Q: The target is a glyoxalase: MPAKPIPEGFHAITPYLFAQGASRLIEFITAAFEGELIFQQKRPDGAVMHATMRIRDSMLMLADPTPEFGPMPSSIYLYVTDCDAVYQRALSSGGISVFPMMTLPSGERYGGIKDPCGNVWWVATHAEDVSLDEQERRWKEFKMPKLPANKA

The starting design is a 68-residue minibinder: SDDEARLRLNSLMQQAAMALIQQYIIYRNDGDDERAERAREALEDVVEEMERRGSSAADFFREFLEDH

A model of the two together, with the target as the first chain:
Amino acid sequence: MPAKPIPEGFHAITPYLFAQGASRLIEFITAAFEGELIFQQKRPDGAVMHATMRIRDSMLMLADPTPEFGPMPSSIYLYVTDCDAVYQRALSSGGISVFPMMTLPSGERYGGIKDPCGNVWWVATHAEDVSLDEQERRWKEFKMPKLPANKA
Amino acid sequence: SDDEARLRLNSLMQQAAMALIQQYIIYRNDGDDERAERAREALEDVVEEMERRGSSAADFFREFLEDH
């Protein structure tokens, strides 16, 4: 049987996060986003050499950095069907708000969460299809919500 | 049409402005004040262009700049 060139459950793009404290990141993703650990291999010192996780229909990979590949904090856009519920769960799981939930005149609703390893997750739902003309009208009345404090 | 092209350009500028706000927030919360300020300066440039073109979103983004 020929090999499957793209493994089942993967797509053309898969994020690969190099995060200091990858075991904590696995725990956060599991709790906040209902992520599933698919496979993990550890280095002799206990750091994560490689891990593969699934969130919904998508895969991501992560590892602790090495001297040759330092930490690489990332910005990830996560589309879910109920971004408000997921955002609140992320806050309850040790995430820190960096952008409050809001619905833009475009009909996009999202907020920003920083995970314990410094990555930012934009938790989003496409809430409404809005014509370009209607978006122009909505911008006239749209106001920025107050940003969260950036200090502990 | 010319109206459709104008509205599309306004939408692209709005998307760019929101992305720059996101960059500003990321850098500020990481303590990278230099990159946060560069993101803010880039946002200023986009807002000036939005104002010049009469984009309905310009006031919203100008208010962000005044508050930050």

How does it sit?

A: The binder's first helix runs from the target's helix bearing Leu132, Glu136 and Trp139 across strands carrying Val98, Phe99, Tyr110 and Trp122. Its third helix lies against the target's Trp139 and the loop holding Met144 and Leu147. All structures and binding effects here are model predictions, and experiments might disagree.

Q: What does p.Phe60Lys do?

A: It is predicted to be helpful and becomes the current lead. In the third helix, phenylalanine rested against the target's Trp139, Phe142, Lys143 and Met144. Lysine still lies along Trp139 and Phe142 and adds hydrogen bonds to the backbone of Lys140 and Phe142. Its long chain and polar tip seem to suit this junction of helix and loop.

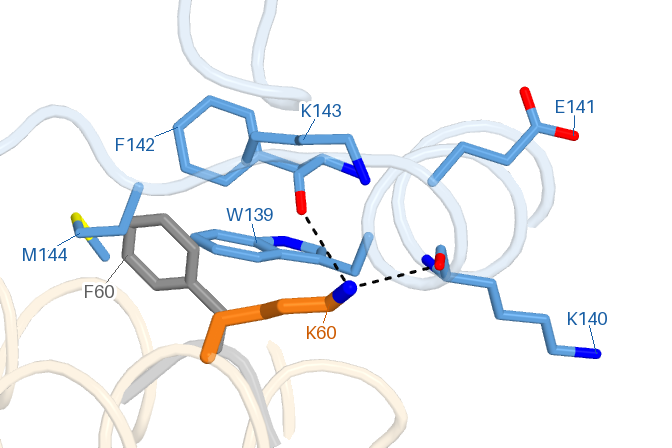
Close-up of p.Phe60Lys by the target's Trp139, Lys140 and Phe142, with the old side chain gray, the new one orange and target residues blue. In every panel, a dashed line is a polar contact in that particular model; the description keeps to bonds found in a majority of the models.

Q: And p.Ile25Ala, in the first helix?

A: Predicted affinity rises, so it is carried forward. Isoleucine touched the target's Val98, Phe99, Trp122 and Leu147; alanine keeps only Leu147. However, the binder's Met18, Ile21 and Ile26 gain contacts with the target's Met144, Phe99 and Val120, respectively. A smaller side chain may let the helix settle better.

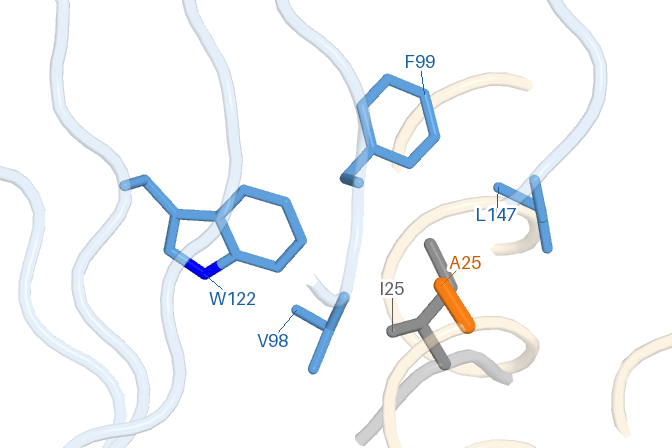
The p.Ile25Ala site among the target's Val98, Phe99, Trp122 and Leu147.

Q: How does p.Ser56His fare?

A: It is predicted to be harmless, with no gain, so the current lead stands. This third-helix serine hydrogen-bonded to the target's Glu136 and touched Lys140. Histidine keeps only the Lys140 contact, suggesting those bonds are dispensable.

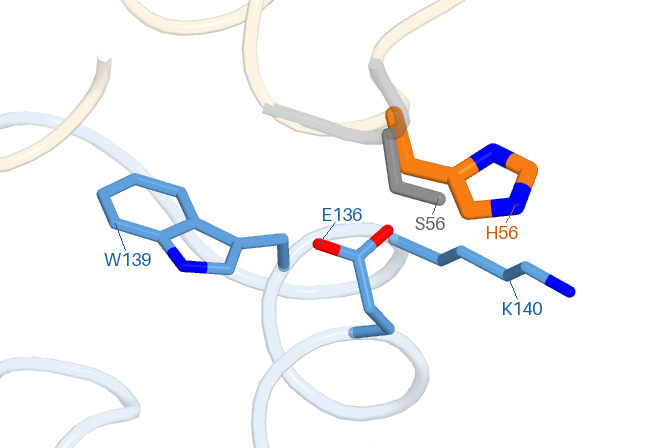
The p.Ser56His site beside the target's Glu136, Trp139 and Lys140.

Q: What about p.Gln14Ile/p.Arg28Leu, both in the first helix?

A: Predicted affinity holds steady, and neither is kept. Isoleucine stays against the target's Trp139 but cannot make glutamine's hydrogen bonds to it and Glu136. Leucine only grazes the target's Leu147 and Asn150, losing arginine's bonds to Asn150 and the Pro148 backbone. A new salt bridge from the binder's Arg6 to the target's Glu136 may compensate.

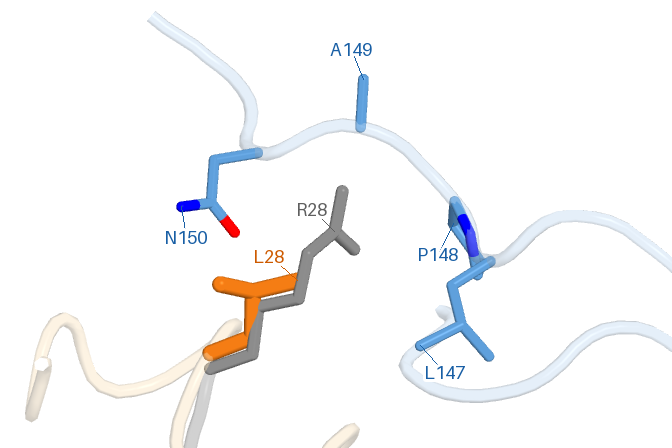
The p.Arg28Leu site along the target's loop from Leu147 to Asn150.

Q: Does p.Arg8Lys matter?

A: The swap is predicted to be harmless and is not adopted. Both side chains are positive, and both merely brush the target's Leu132 from the first helix.

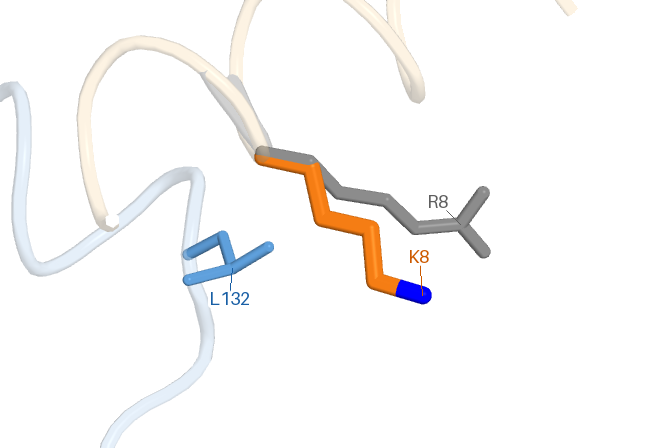
The p.Arg8Lys site near the target's Leu132.

Q: What comes of p.Asp30Glu/p.Ala57Arg?

A: Predicted affinity falls, and the pair is dropped. The longer glutamate loses aspartate's salt bridge to the target's Lys114. Arginine keeps alanine's contact with the target's Trp139 and pairs with Glu136, but the binder's Leu7 leaves the target's Leu132 and Asp133. Either mutation could be responsible.

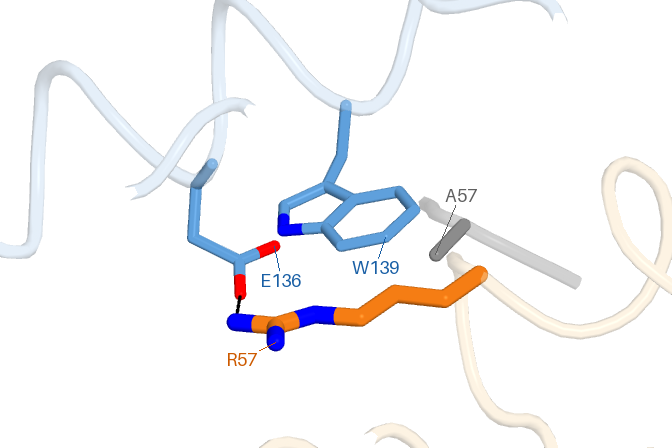
The p.Ala57Arg site beside the target's Glu136 and Trp139.

Q: And p.Arg8Phe/p.Tyr24Phe?

A: Predicted affinity is essentially unchanged, leaving the current lead in place. Phe8 makes fuller contact with the target's Leu132 than arginine did, to no evident benefit. Phe24 rests on the target's Leu147 just as tyrosine did, so the hydroxyl looks unnecessary.

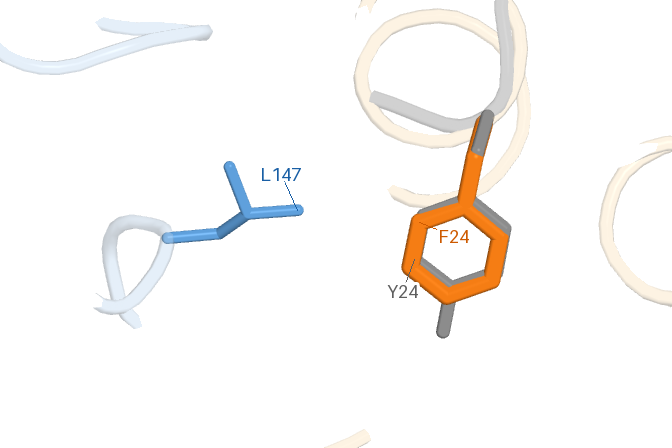
The p.Tyr24Phe site against the target's Leu147.

Q: What does p.Leu9Glu/p.Met50Leu bring?

A: The pair is predicted to be helpful and joins the current lead. These positions, in the first and second helices, have no lasting contact with the target before or after, and some hydrogen bonds elsewhere disappear. The contacts do not explain the gain; an effect on the binder's own fold is possible.

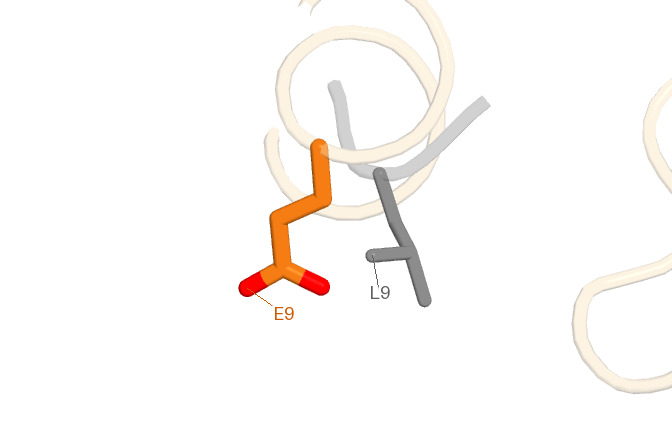
The p.Leu9Glu site, with no target residue close enough to draw.

Q: How about p.Ala25Lys/p.Ile26Arg?

A: Predicted affinity falls sharply, and the pair is rejected. Ala25 touched the target's Leu147, and Ile26 its Val120 and Trp122. The variant has no reliably modelled placement, so its contacts are unknown. Long, positive side chains probably fit poorly on this hydrophobic patch, close to the target's Lys114.

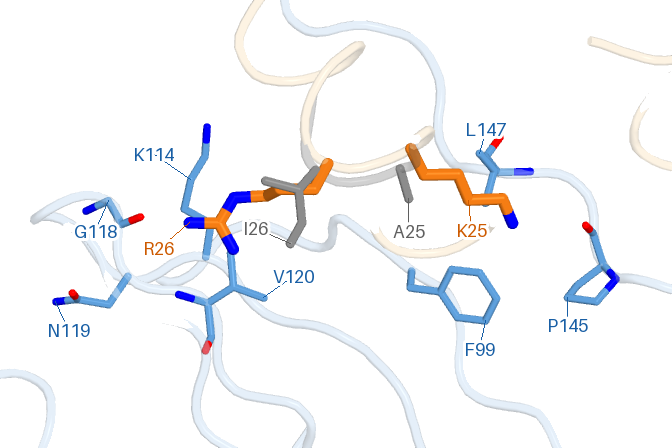
The p.Ala25Lys/p.Ile26Arg variant laid onto the earlier design's pose, near the target's Phe99, Lys114, Val120 and Leu147.

Q: What happens with p.Gln14Glu/p.Phe64Leu?

A: Together they are predicted to be harmless, and the current lead stays. Glutamate preserves glutamine's hydrogen bond to the target's Trp139, though its charge sits near the likewise negative Glu136. In the third helix, leucine retains the target's Met144 but loses Leu147. Both compromises appear tolerable.

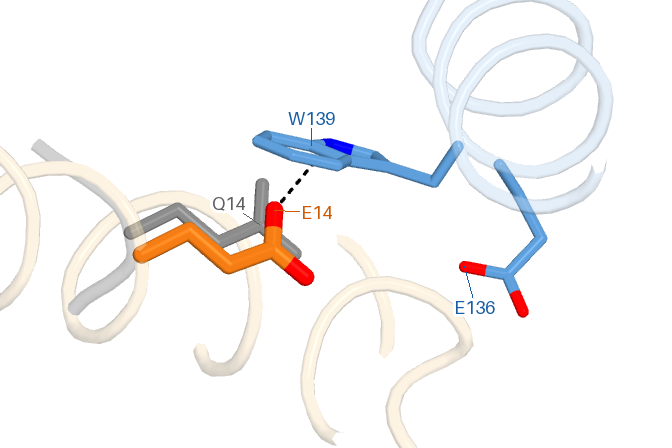
The p.Gln14Glu site beside the target's Glu136 and Trp139.

Q: And p.Arg28Lys/p.Ser56Ile?

A: This pair is predicted to be harmful and is discarded. Lysine scarcely reaches the target's Asn150, giving up arginine's hydrogen bonds and its contact with Leu147. Isoleucine trades serine's bonds to the target's Glu136 for contact with Trp139. Similar losses were tolerated separately, so their combination, or isoleucine's branched shape in a helix, may matter.

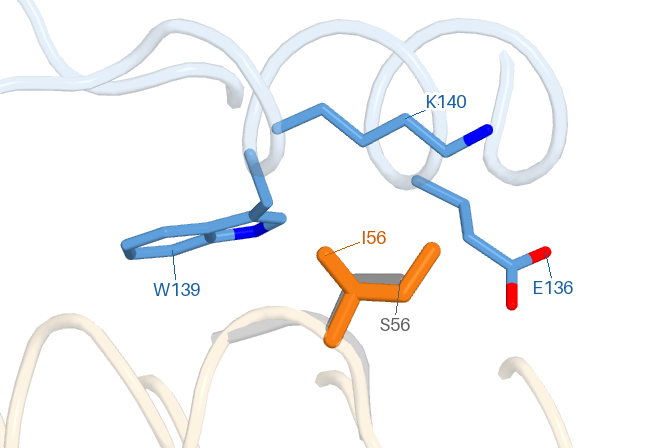
The p.Ser56Ile site by the target's Glu136, Trp139 and Lys140.

Q: What does p.Leu7Lys change?

A: Predicted affinity stays level, so it is not kept. This first-helix leucine lay against the target's Leu132, Asp133 and Glu136. Lysine keeps Leu132 and forms a salt bridge with Asp133, while the binder's Ser56 loses its bonds to Glu136. Gain and loss may cancel.

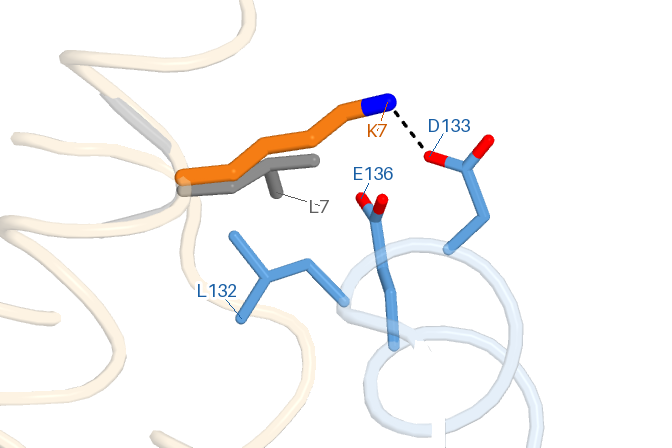
The p.Leu7Lys site facing the target's Leu132, Asp133 and Glu136.

Q: Where does p.Lys60Gly/p.Phe64Tyr lead?

A: To a steep fall in predicted affinity, so both are dropped. Glycine loses all of lysine's hold on the target's Trp139, Lys140 and Phe142, and tends to destabilize helices. Tyrosine keeps the target's Met144 but not Leu147. That contact was expendable with Leu64, which points toward glycine without isolating it.

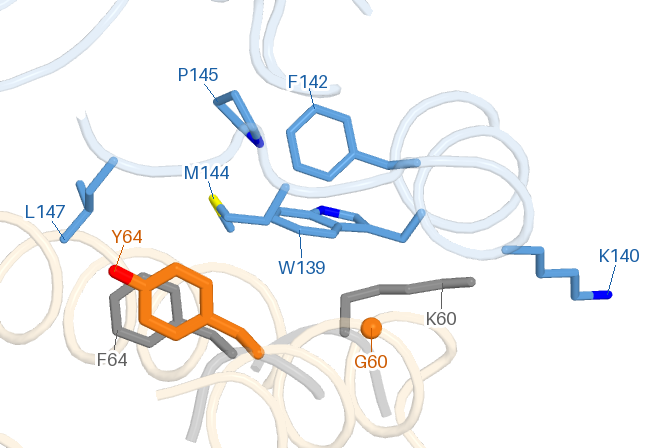
The p.Lys60Gly/p.Phe64Tyr sites by the target's Trp139, Phe142, Met144 and Leu147.

Q: What about p.Glu4Leu/p.Leu7Phe?

A: The pair is predicted to be harmful and is set aside. Position 4 loses its faint contact with the target's Leu132, while Phe7 meets the same target residues as leucine did. The contacts give no clear cause, though extra hydrophobic bulk may suit this acidic patch poorly.

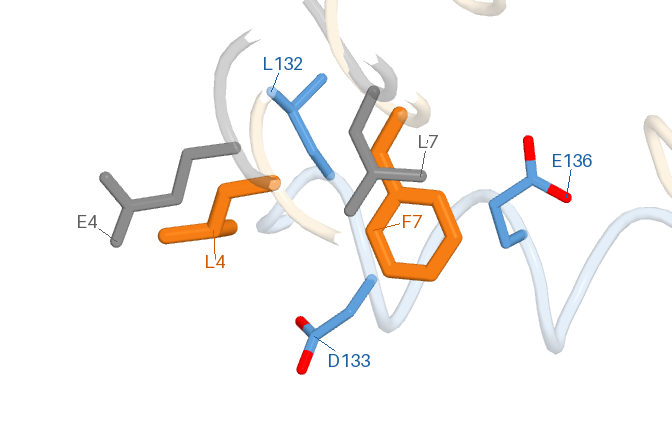
The p.Glu4Leu/p.Leu7Phe sites near the target's Leu132, Asp133 and Glu136.

Q: And p.Ser56Lys/p.Lys60Leu?

A: Predicted affinity falls a long way, and the current lead remains. Lys56 keeps a backbone hydrogen bond to the target's Glu136 but loses serine's side-chain bond and brings positive charge near Lys140. Leu60 still touches the target's Trp139 and Phe142, yet its side chain cannot bond to the Lys140 backbone. This fits a preference for lysine at 60, though both mutations may contribute.

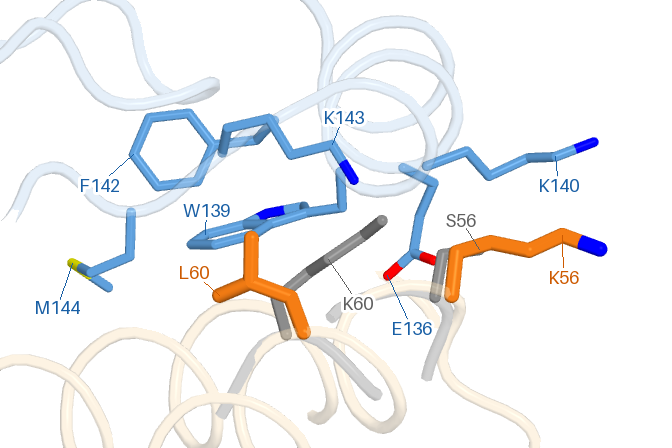
The p.Ser56Lys/p.Lys60Leu sites by the target's Glu136, Trp139, Lys140 and Phe142.

Q: How does p.Gln22Ile do?

A: It is predicted to be harmful, so glutamine stays. Both side chains reach from the first helix to the target's Tyr110 and Trp122, but only glutamine hydrogen-bonds to Tyr110. Losing that bond is the likely cost.

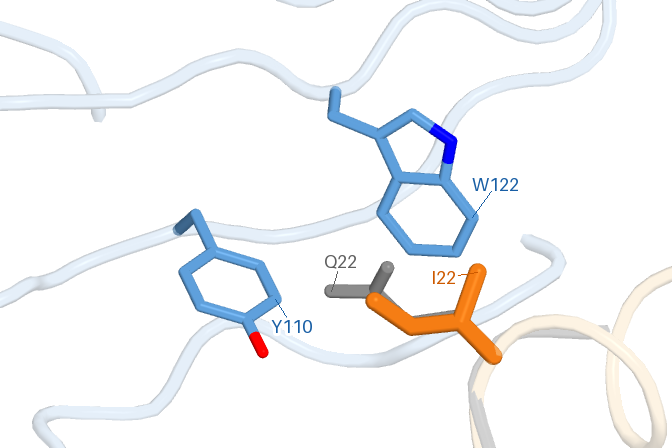
The p.Gln22Ile site against the target's Tyr110 and Trp122.

Q: What follows from p.Asn29Phe/p.Ser56His?

A: Predicted affinity rises, and both enter the current lead. Asparagine touched the target's Val98 and hydrogen-bonded to Lys114; phenylalanine gives up that bond but spreads over Ile96, Val98, Lys114 and Lys151. His56 loses serine's side-chain bond to the target's Glu136 and gains contact with Trp139, while the binder's Ser55 now bonds to Glu136. Histidine alone was neutral in an earlier round, so the ring covering hydrophobic surface at 29 probably drives the gain.

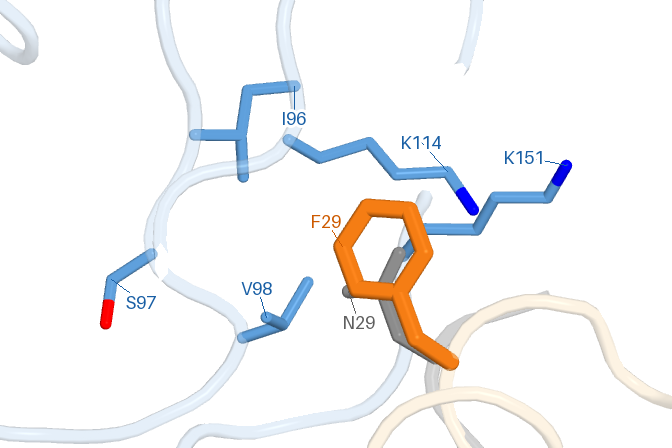
The p.Asn29Phe site among the target's Ile96, Val98, Lys114 and Lys151.

Q: And p.Leu7Phe/p.Arg28Leu?

A: They are predicted to be harmful together and are not kept. Phe7 again adds no new partners. Leu28 loses arginine's contact with the target's Leu147 and its bond to Pro148, making only a backbone bond to Asn150. Phe7 appears in two unfavorable pairs and Leu28 in a neutral one, casting more suspicion on phenylalanine.

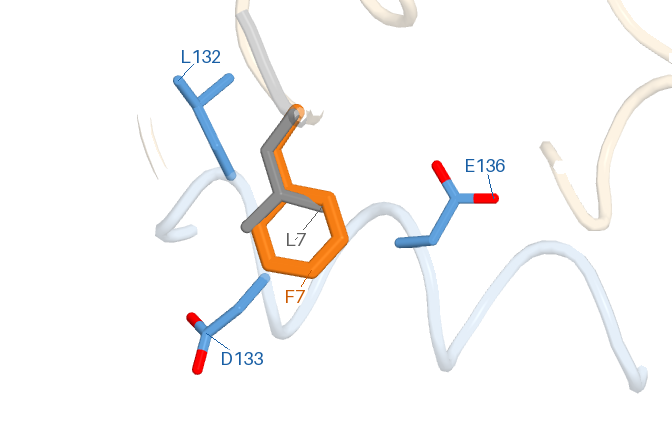
The p.Leu7Phe site facing the target's Leu132, Asp133 and Glu136.

Q: Which design is best overall?

A: The one carrying p.Leu9Glu/p.Ile25Ala/p.Asn29Phe/p.Met50Leu/p.Ser56His/p.Phe60Lys. Its interface is confidently modelled, and its predicted affinity is far above the starting design's.

Its sequence is: SDDEARLRENSLMQQAAMALIQQYAIYRFDGDDERAERAREALEDVVEELERRGSHAADKFREFLEDH

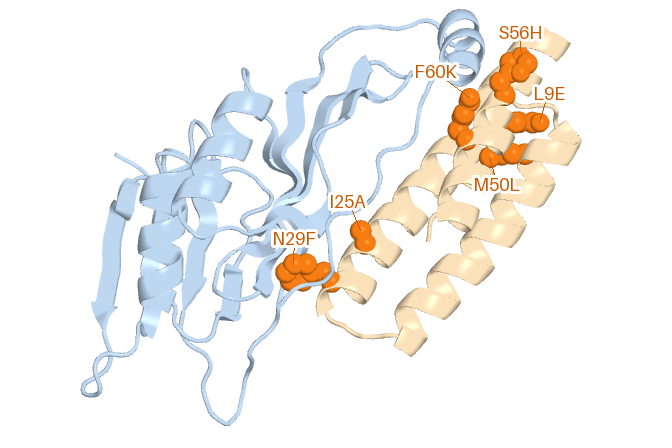
The whole final complex, with the target pale blue, the binder pale orange and side chains that differ from the start as orange spheres.

Q: What does this target want from a binder?

A: On the target's strands, the predictions favor glutamine at binder position 22 to bond with Tyr110, a small residue at 25, and an aromatic ring at 29 over Ile96 and Val98. The best design also keeps hydrophobic Ile26 on the target's Val120 and Trp122, and Asp30 paired with its Lys114.

Around the target's Trp139 and the following loop, they favor lysine at 60, which combines packing with bonds to the target backbone, supported by the binder's Arg28, Phe61 and Phe64. Binder positions 8, 14 and 24 look tolerant, and 56 accepts serine or histidine.

The predictions argue against isoleucine at 22 and, on evidence from paired mutations, against long positive side chains at 25 and 26, glycine or leucine at 60, and phenylalanine at 7.